# Designing a minibinder for a Synechococcus nucleotidyltransferase domain

A tryptophan in a loop is the most distinctive residue of this site on the target, a nucleotidyltransferase domain-containing protein from Synechococcus. The binder is a helical chain of 63 residues. All structures and binding outcomes here are computed, and none is measured in the lab.

Target: MSQDIAYKKSNKITPWAVTEAKIAQVLERLLLDGSSAKIIIFGSAVRGELQFANDLDLMVIEKNISNRYQEIIRLRKLLSDVLIPIDLVVTTEESFSERSLIPGTIEYQAALQGRVLYEAS

Starting binder: MRRLIRVLREAAKSDNPNIRAVAREMARRVERGEASPRELRRIEKILQNILAMLPREFRALIA

Modelled complex:
């Protein structure tokens, strides 16, 4: 059979596109969980062209974290069926308050350019 | 590439109907050459996020 089937570029929004509806689903799951003190999205999804964002840069700030590695796994499980590409960063309020003042850190980028989806009182 | 398709085929057998449906569409697009290099990177990242939820034998496929 012929092997001349050309690569086809698709104009359709895929089921895994980073959309406002998907961001709302991420927020809903994190709020039902209740561990987040602050939730920030940042990077290309915030800077402009949401439909063209490669992934969702997501920072979850918690009051305390006993095991950072296990907390990342736990949160990824919570978000697993939203089915968009997520770059998850988990940190504490204390670490965020300190590192958001240091240029070159991911916390600095999130504080400078991010959109706060949630902040507990 | 061959590892990506194997992972997608395993995800298409998931007990979770959302994962199953999305993995089937991902596999279809990858097998037909409809996924750009950018789209392949996005698919791979989604699969990495699924690992924490999957049964142990499924996770071994993504080593």
């Amino acid at each position: 059979m012929s092997q001349d089937i050309a690569y086809k570029k698709s104009n359709k929004i895929t089921p895994w596109a980073v959309t406002e509806a998907k961001i709302a689903q991420v927020l809903e799951r994190l709020l039902l969980d209740g561990s987040s003190a602050k939730i920030i999205i940042f990077g290309s999804a915030v800077r402009g062209e949401l439909q063209f964002a490669n992934d969702l840069d997501l920072m979850v700030i918690e009051k305390n974290i006993s095991n950072r590695y296990q907390e990342i796994i736990r949160l990824r499980k919570l978000l697993s069926d939203v089915l968009i590409p997520i770059d998850l960063v988990v940190t504490t309020e204390e670490s965020f308050s300190e590192r958001s003042l240091i240029p070159g850190t991911i916390e600095y980028q999130a504080a400078l350019q991010g959109r706060v989806l949630y902040e507990a009182s | 590439m061959r590892r990506l398709i194997r992972v997608l085929r395993e995800a298409a057998k998931s007990d979770n109907p959302n994962i199953r449906a999305v993995a089937r569409e991902m596999a279809r697009r990858v097998e037909r050459g409809e996924a750009s290099p950018r789209e392949l990177r996005r698919i791979e990242k989604i699969l990495q996020n699924i690992l924490a939820m999957l049964p142990r034998e499924f996770r071994a496929l993504i080593a």

At the start, binder helices 2 and 3 lie against that tryptophan, Trp16, and the target's Leu83 to Pro85, with polar contacts to its Asn54, Asp55 and Asp87. Each trial makes one mutation in the parent, the best design so far.

## Glutamate 34 to glutamine

Q: Would changing glutamate 34 to glutamine let the binder outcompete its parent?

A: Probably not; the two are predicted to be evenly matched. This loop position loses its charge, but neither side chain keeps steady contact with the target.

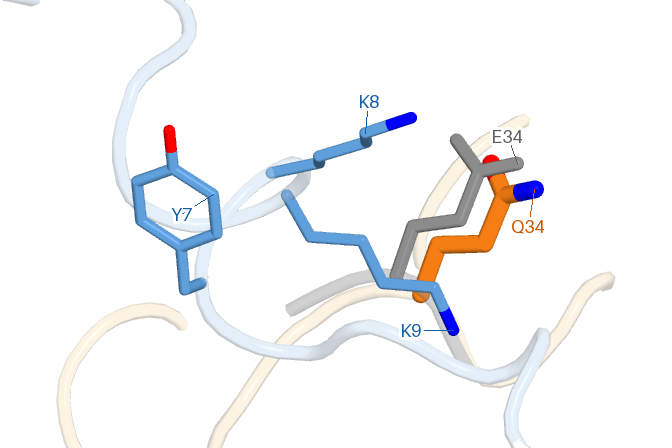
Glutamate 34 to glutamine, with the old side chain in gray, the new in orange, and target Tyr7, Lys8 and Lys9 in blue. These views use one predicted model apiece and draw its polar contacts as dashes; the description keeps to bonds found in a majority of the models.

## Arginine 38 to glutamine

Q: What does arginine 38 to glutamine do to binding?

A: Predicted binding is unaltered. In helix 3, the arginine packs against target Asn54 and hydrogen-bonds to it, whereas glutamine only grazes it. Binder Arg42 gains a hydrogen bond to Asn54, which may compensate.

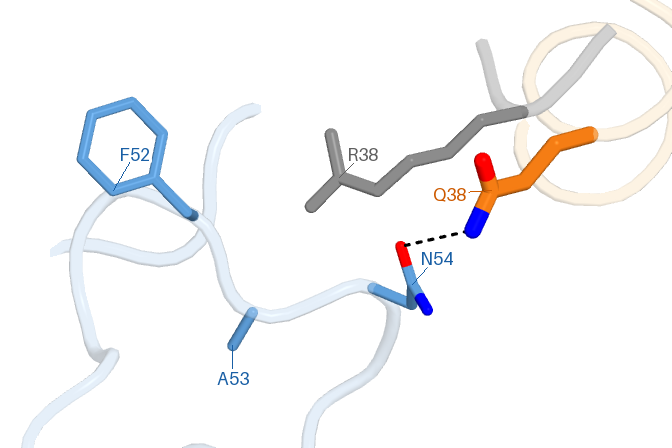
Arginine 38 to glutamine, with target Phe52, Ala53 and Asn54.

## Arginine 29 to leucine

Q: Would ordering arginine 29 to leucine give me a better binder?

A: No, expect an equivalent one. Both side chains reach from helix 2 to rest on target Trp16, so the charge seems unnecessary.

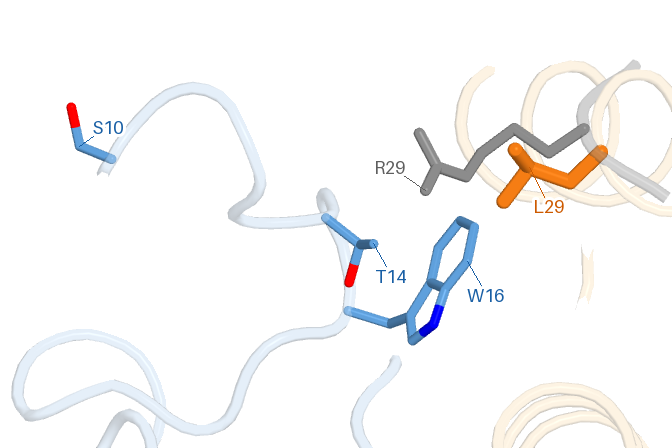
Arginine 29 to leucine, with target Ser10, Thr14 and Trp16.

## Alanine 35 to valine

Q: Would alanine 35 to valine beat the parent?

A: They look level in the prediction. Neither loop residue steadily touches the target. Binder Arg29 and Glu39 stop packing against target Trp16, at no evident cost.

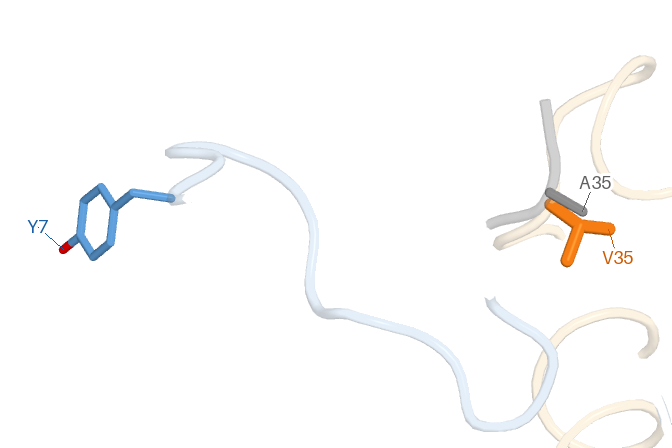
Alanine 35 to valine, with target Tyr7.

## Methionine 26 to leucine

Q: How does methionine 26 to leucine affect binding?

A: Predicted binding is reduced. The methionine, in helix 2, lies against target Trp16, and with leucine the binder cannot be placed reliably. A shorter, branched side chain may fit the ring less well than a flexible, sulfur-containing one.

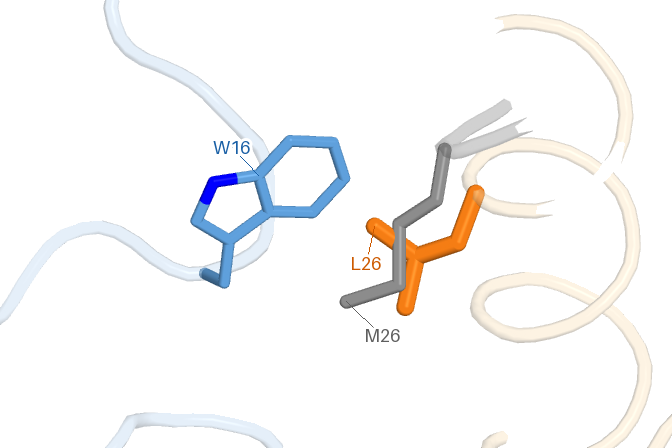
Methionine 26 to leucine, with target Trp16.

## Methionine 53 to serine

Q: Is methionine 53 to serine an upgrade?

A: No, it is predicted to bind equally well. This loop methionine only brushes target Ser80, so serine, with no lasting contact, gives up little.

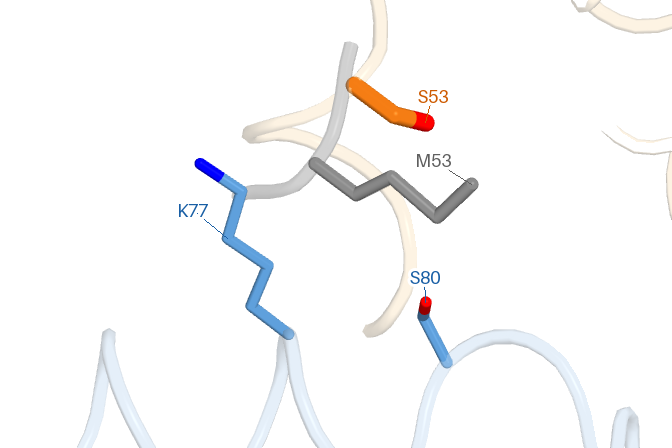
Methionine 53 to serine, with target Lys77 and Ser80.

## Leucine 54 to glycine

Q: Would leucine 54 to glycine outcompete the parent?

A: Yes, by a large predicted margin. The leucine, in a loop, has no steady target contact. Glycine lightly touches the target's helical Tyr69, Ile73 and Arg76, and binder Asn49 now packs against Arg76. Less bulk and more backbone freedom may let the loop settle closer to that helix. This design becomes the parent.

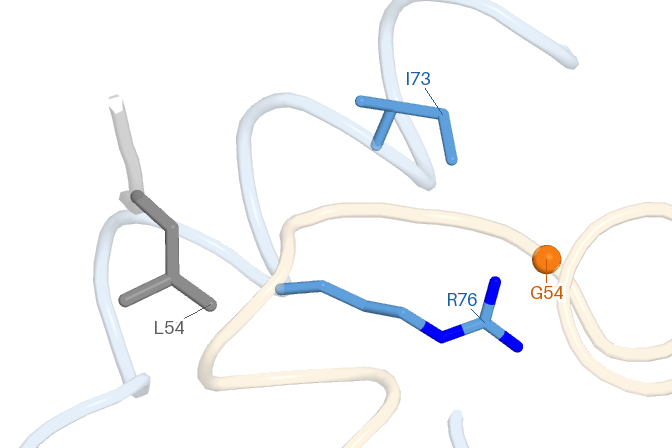
Leucine 54 to glycine, with the old binder overlaid on the new pose beside target Ile73 and Arg76.

## Arginine 42 to phenylalanine

Q: What is the consequence of arginine 42 to phenylalanine?

A: Weaker predicted binding. From helix 3, the arginine hydrogen-bonds to the backbone of target Asn54, forms a salt bridge with Asp55 and rests on Pro85. Phenylalanine packs against all three and Ala53, but can make neither polar bond. Binder Val22 and Glu39 also lose their contacts with target Trp16. The added packing apparently cannot repay these losses.

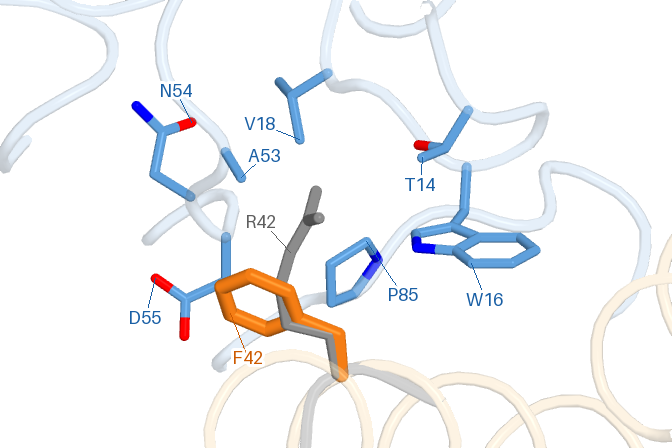
Arginine 42 to phenylalanine, with target residues including Trp16, Asn54, Asp55 and Pro85.

## Methionine 26 to threonine

Q: Would ordering methionine 26 to threonine get me a better binder?

A: No, a far worse one is predicted. Again the binder has no reliable placement once the methionine against target Trp16 is gone. Threonine is branched like leucine, but shorter still and polar, which may explain the larger loss.

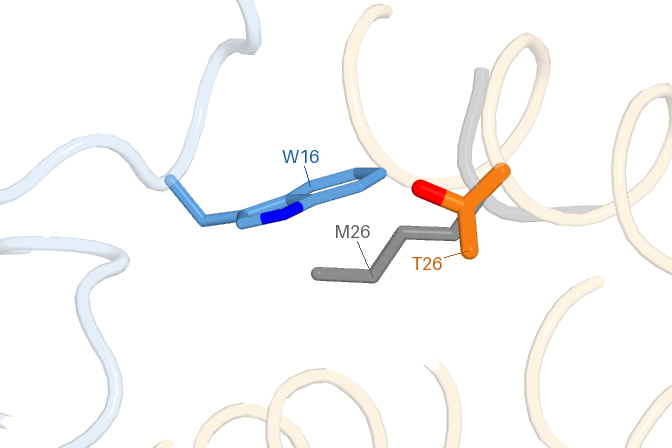
Methionine 26 to threonine, with target Trp16.

## Asparagine 18 to methionine

Q: Could asparagine 18 to methionine outdo the parent?

A: Probably not; the prediction is a tie. Both side chains only skim target Leu83 from helix 2, so the more hydrophobic one finds little to bury.

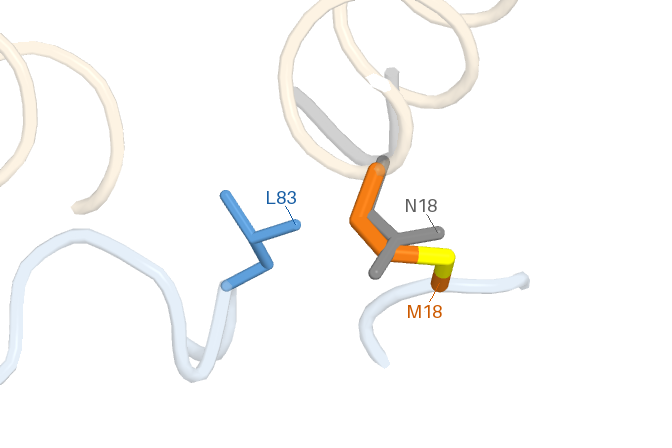
Asparagine 18 to methionine, with target Leu83.

## Isoleucine 50 to glycine

Q: What happens to binding with isoleucine 50 to glycine?

A: Predicted binding falls sharply. The isoleucine packs against target Leu83, and without it the binding position is uncertain. Glycine removes that hydrophobic contact and may also destabilize helix 3.

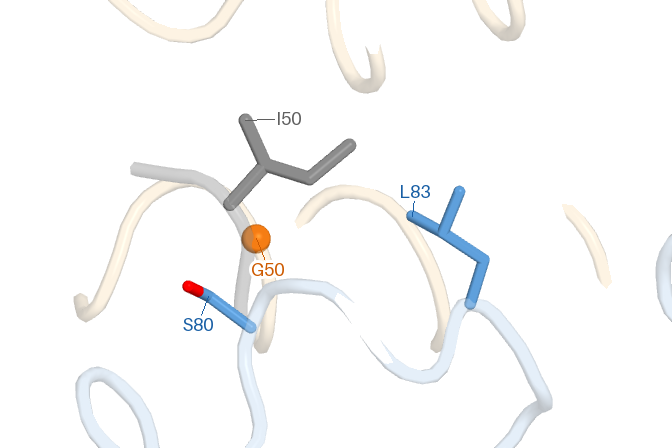
Isoleucine 50 to glycine, with target Ser80 and Leu83.

## Glutamate 39 to alanine

Q: Would glutamate 39 to alanine make a better binder?

A: No, an equivalent one is expected. The helix 3 glutamate hydrogen-bonds to target Trp16 and packs against it. Alanine does neither, and binder Ile43 also loses its packing there, so these contacts appear dispensable.

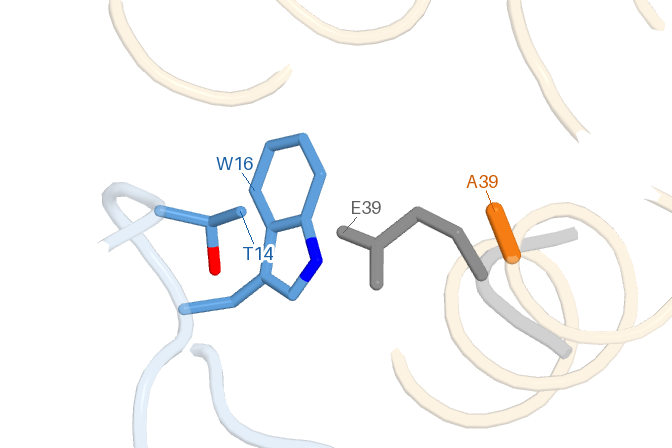
Glutamate 39 to alanine, with target Thr14 and Trp16.

## Glutamine 48 to methionine

Q: Would glutamine 48 to methionine win against the parent?

A: Yes, it is predicted to bind better. Both helix 3 residues make only glancing contact with target Arg76, so the contacts do not explain the gain. The new parent carries Met48 and Gly54.

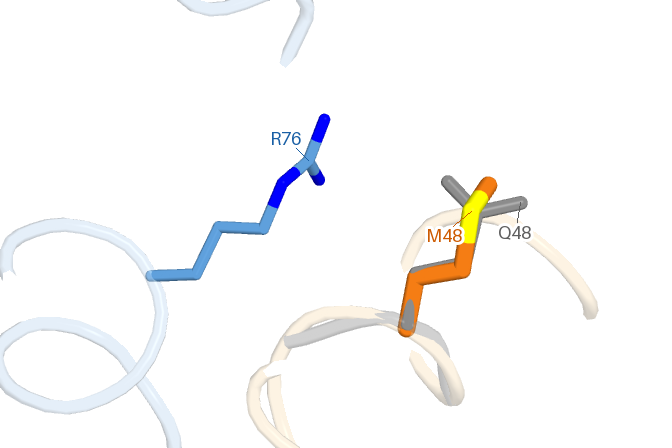
Glutamine 48 to methionine, with target Arg76.

## Isoleucine 46 to leucine

Q: How does binding respond to isoleucine 46 to leucine?

A: It is predicted to be much weaker. From helix 3, the isoleucine touches target Trp16, Leu83, Ile84 and Pro85. Leucine misses Pro85, and binder Ile43 loses its packing on Trp16. The two isomers branch at different carbons, suggesting that exact shape matters here.

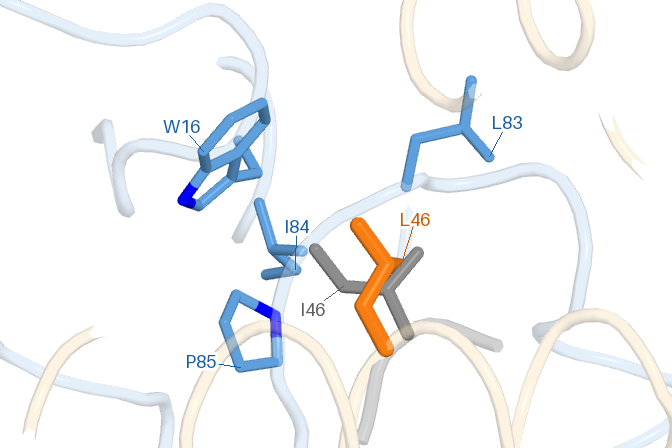
Isoleucine 46 to leucine, with target Trp16, Leu83, Ile84 and Pro85.

## Asparagine 18 to glutamine

Q: Would ordering asparagine 18 to glutamine improve my binder?

A: No, expect about the same binding. The longer amide grazes target Asp81 as well as Leu83, but the position remains peripheral.

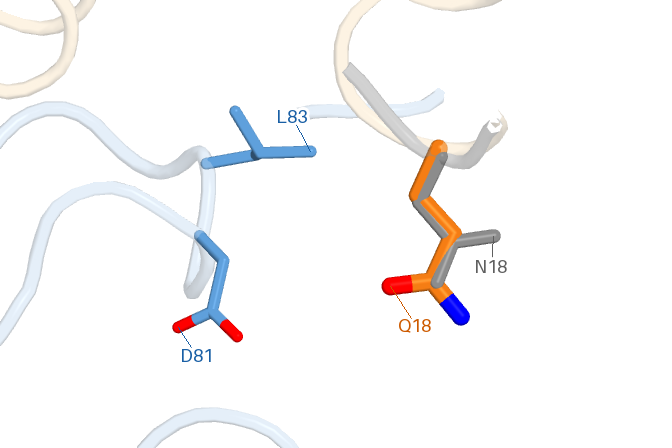
Asparagine 18 to glutamine, with target Asp81 and Leu83.

## Arginine 38 to histidine

Q: Would arginine 38 to histidine outcompete the parent?

A: Probably not; they are closely matched in the prediction. In this parent the arginine hardly reaches target Asn54, while histidine packs against it and forms a hydrogen bond. Binder Arg42 also gains a hydrogen bond to the backbone of target Trp16. These additions bring no evident benefit.

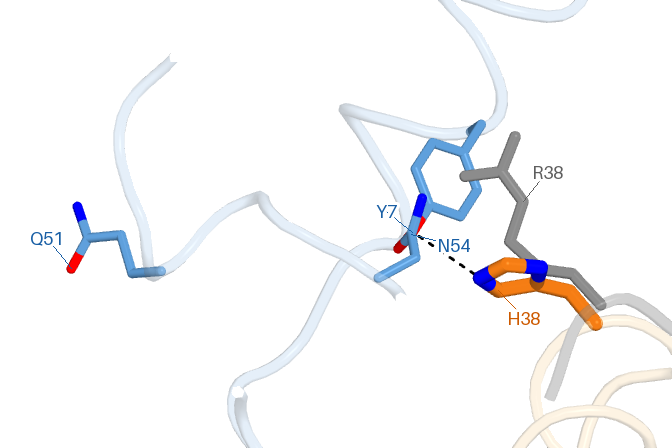
Arginine 38 to histidine, with target Tyr7, Gln51 and Asn54.

## Lysine 45 to glutamate

Q: What does lysine 45 to glutamate mean for binding?

A: Predicted binding is reduced. The helix 3 lysine forms salt bridges with target Asp55 and Asp87. Glutamate pairs with target Arg76 instead, still touching Pro85 and now Ile86, while binder Arg42 loses its bridge to Asp55. A negative charge probably suits this acidic patch poorly.

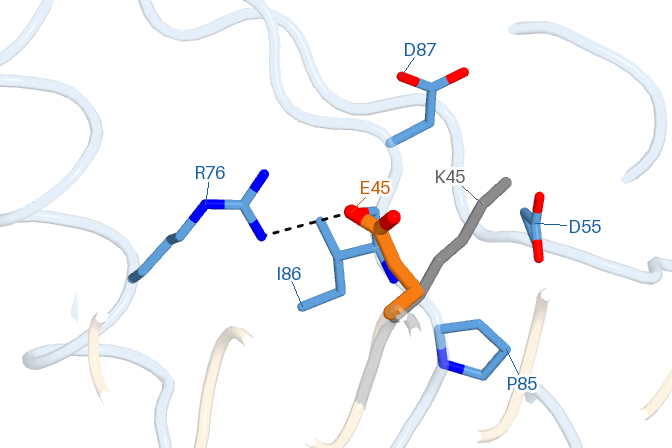
Lysine 45 to glutamate, with target Asp55, Arg76, Pro85, Ile86 and Asp87.

## The resulting design

The best design combines leucine 54 to glycine with glutamine 48 to methionine. It is predicted to bind far better than the start, with a confidently modelled interface.

Final binder: MRRLIRVLREAAKSDNPNIRAVAREMARRVERGEASPRELRRIEKILMNILAMGPREFRALIA

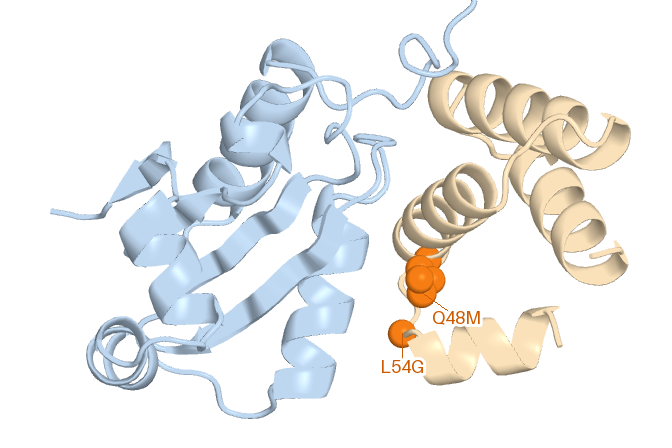
The final complex, with the target in pale blue, the binder in pale orange and the mutated side chains as orange spheres.

## What this target wants

The predictions favor close hydrophobic packing around the target's Trp16 and Leu83 to Pro85. On the binder, that means a flexible methionine at 26 and isoleucines at 46 and 50. Binder Ile19 and Val22 also pack here but are untested.

They also favor positive charges, binder Arg42 and Lys45, facing the target's Asp55 and Asp87. Glycine at binder position 54 is preferred, as is methionine at 48, though the reason for the latter is unclear. Along the nearby target helix, binder Asn49 and Glu57 hydrogen-bond to Arg76 and Tyr69 respectively, and binder Ala52 rests on Lys77.

Binder positions 18, 29, 34, 35, 38, 39 and 53 tolerate the mutations tried. The predictions argue against leucine or threonine at 26, phenylalanine at 42, a reversed charge at 45, glycine at 50, and even the seemingly conservative leucine at 46.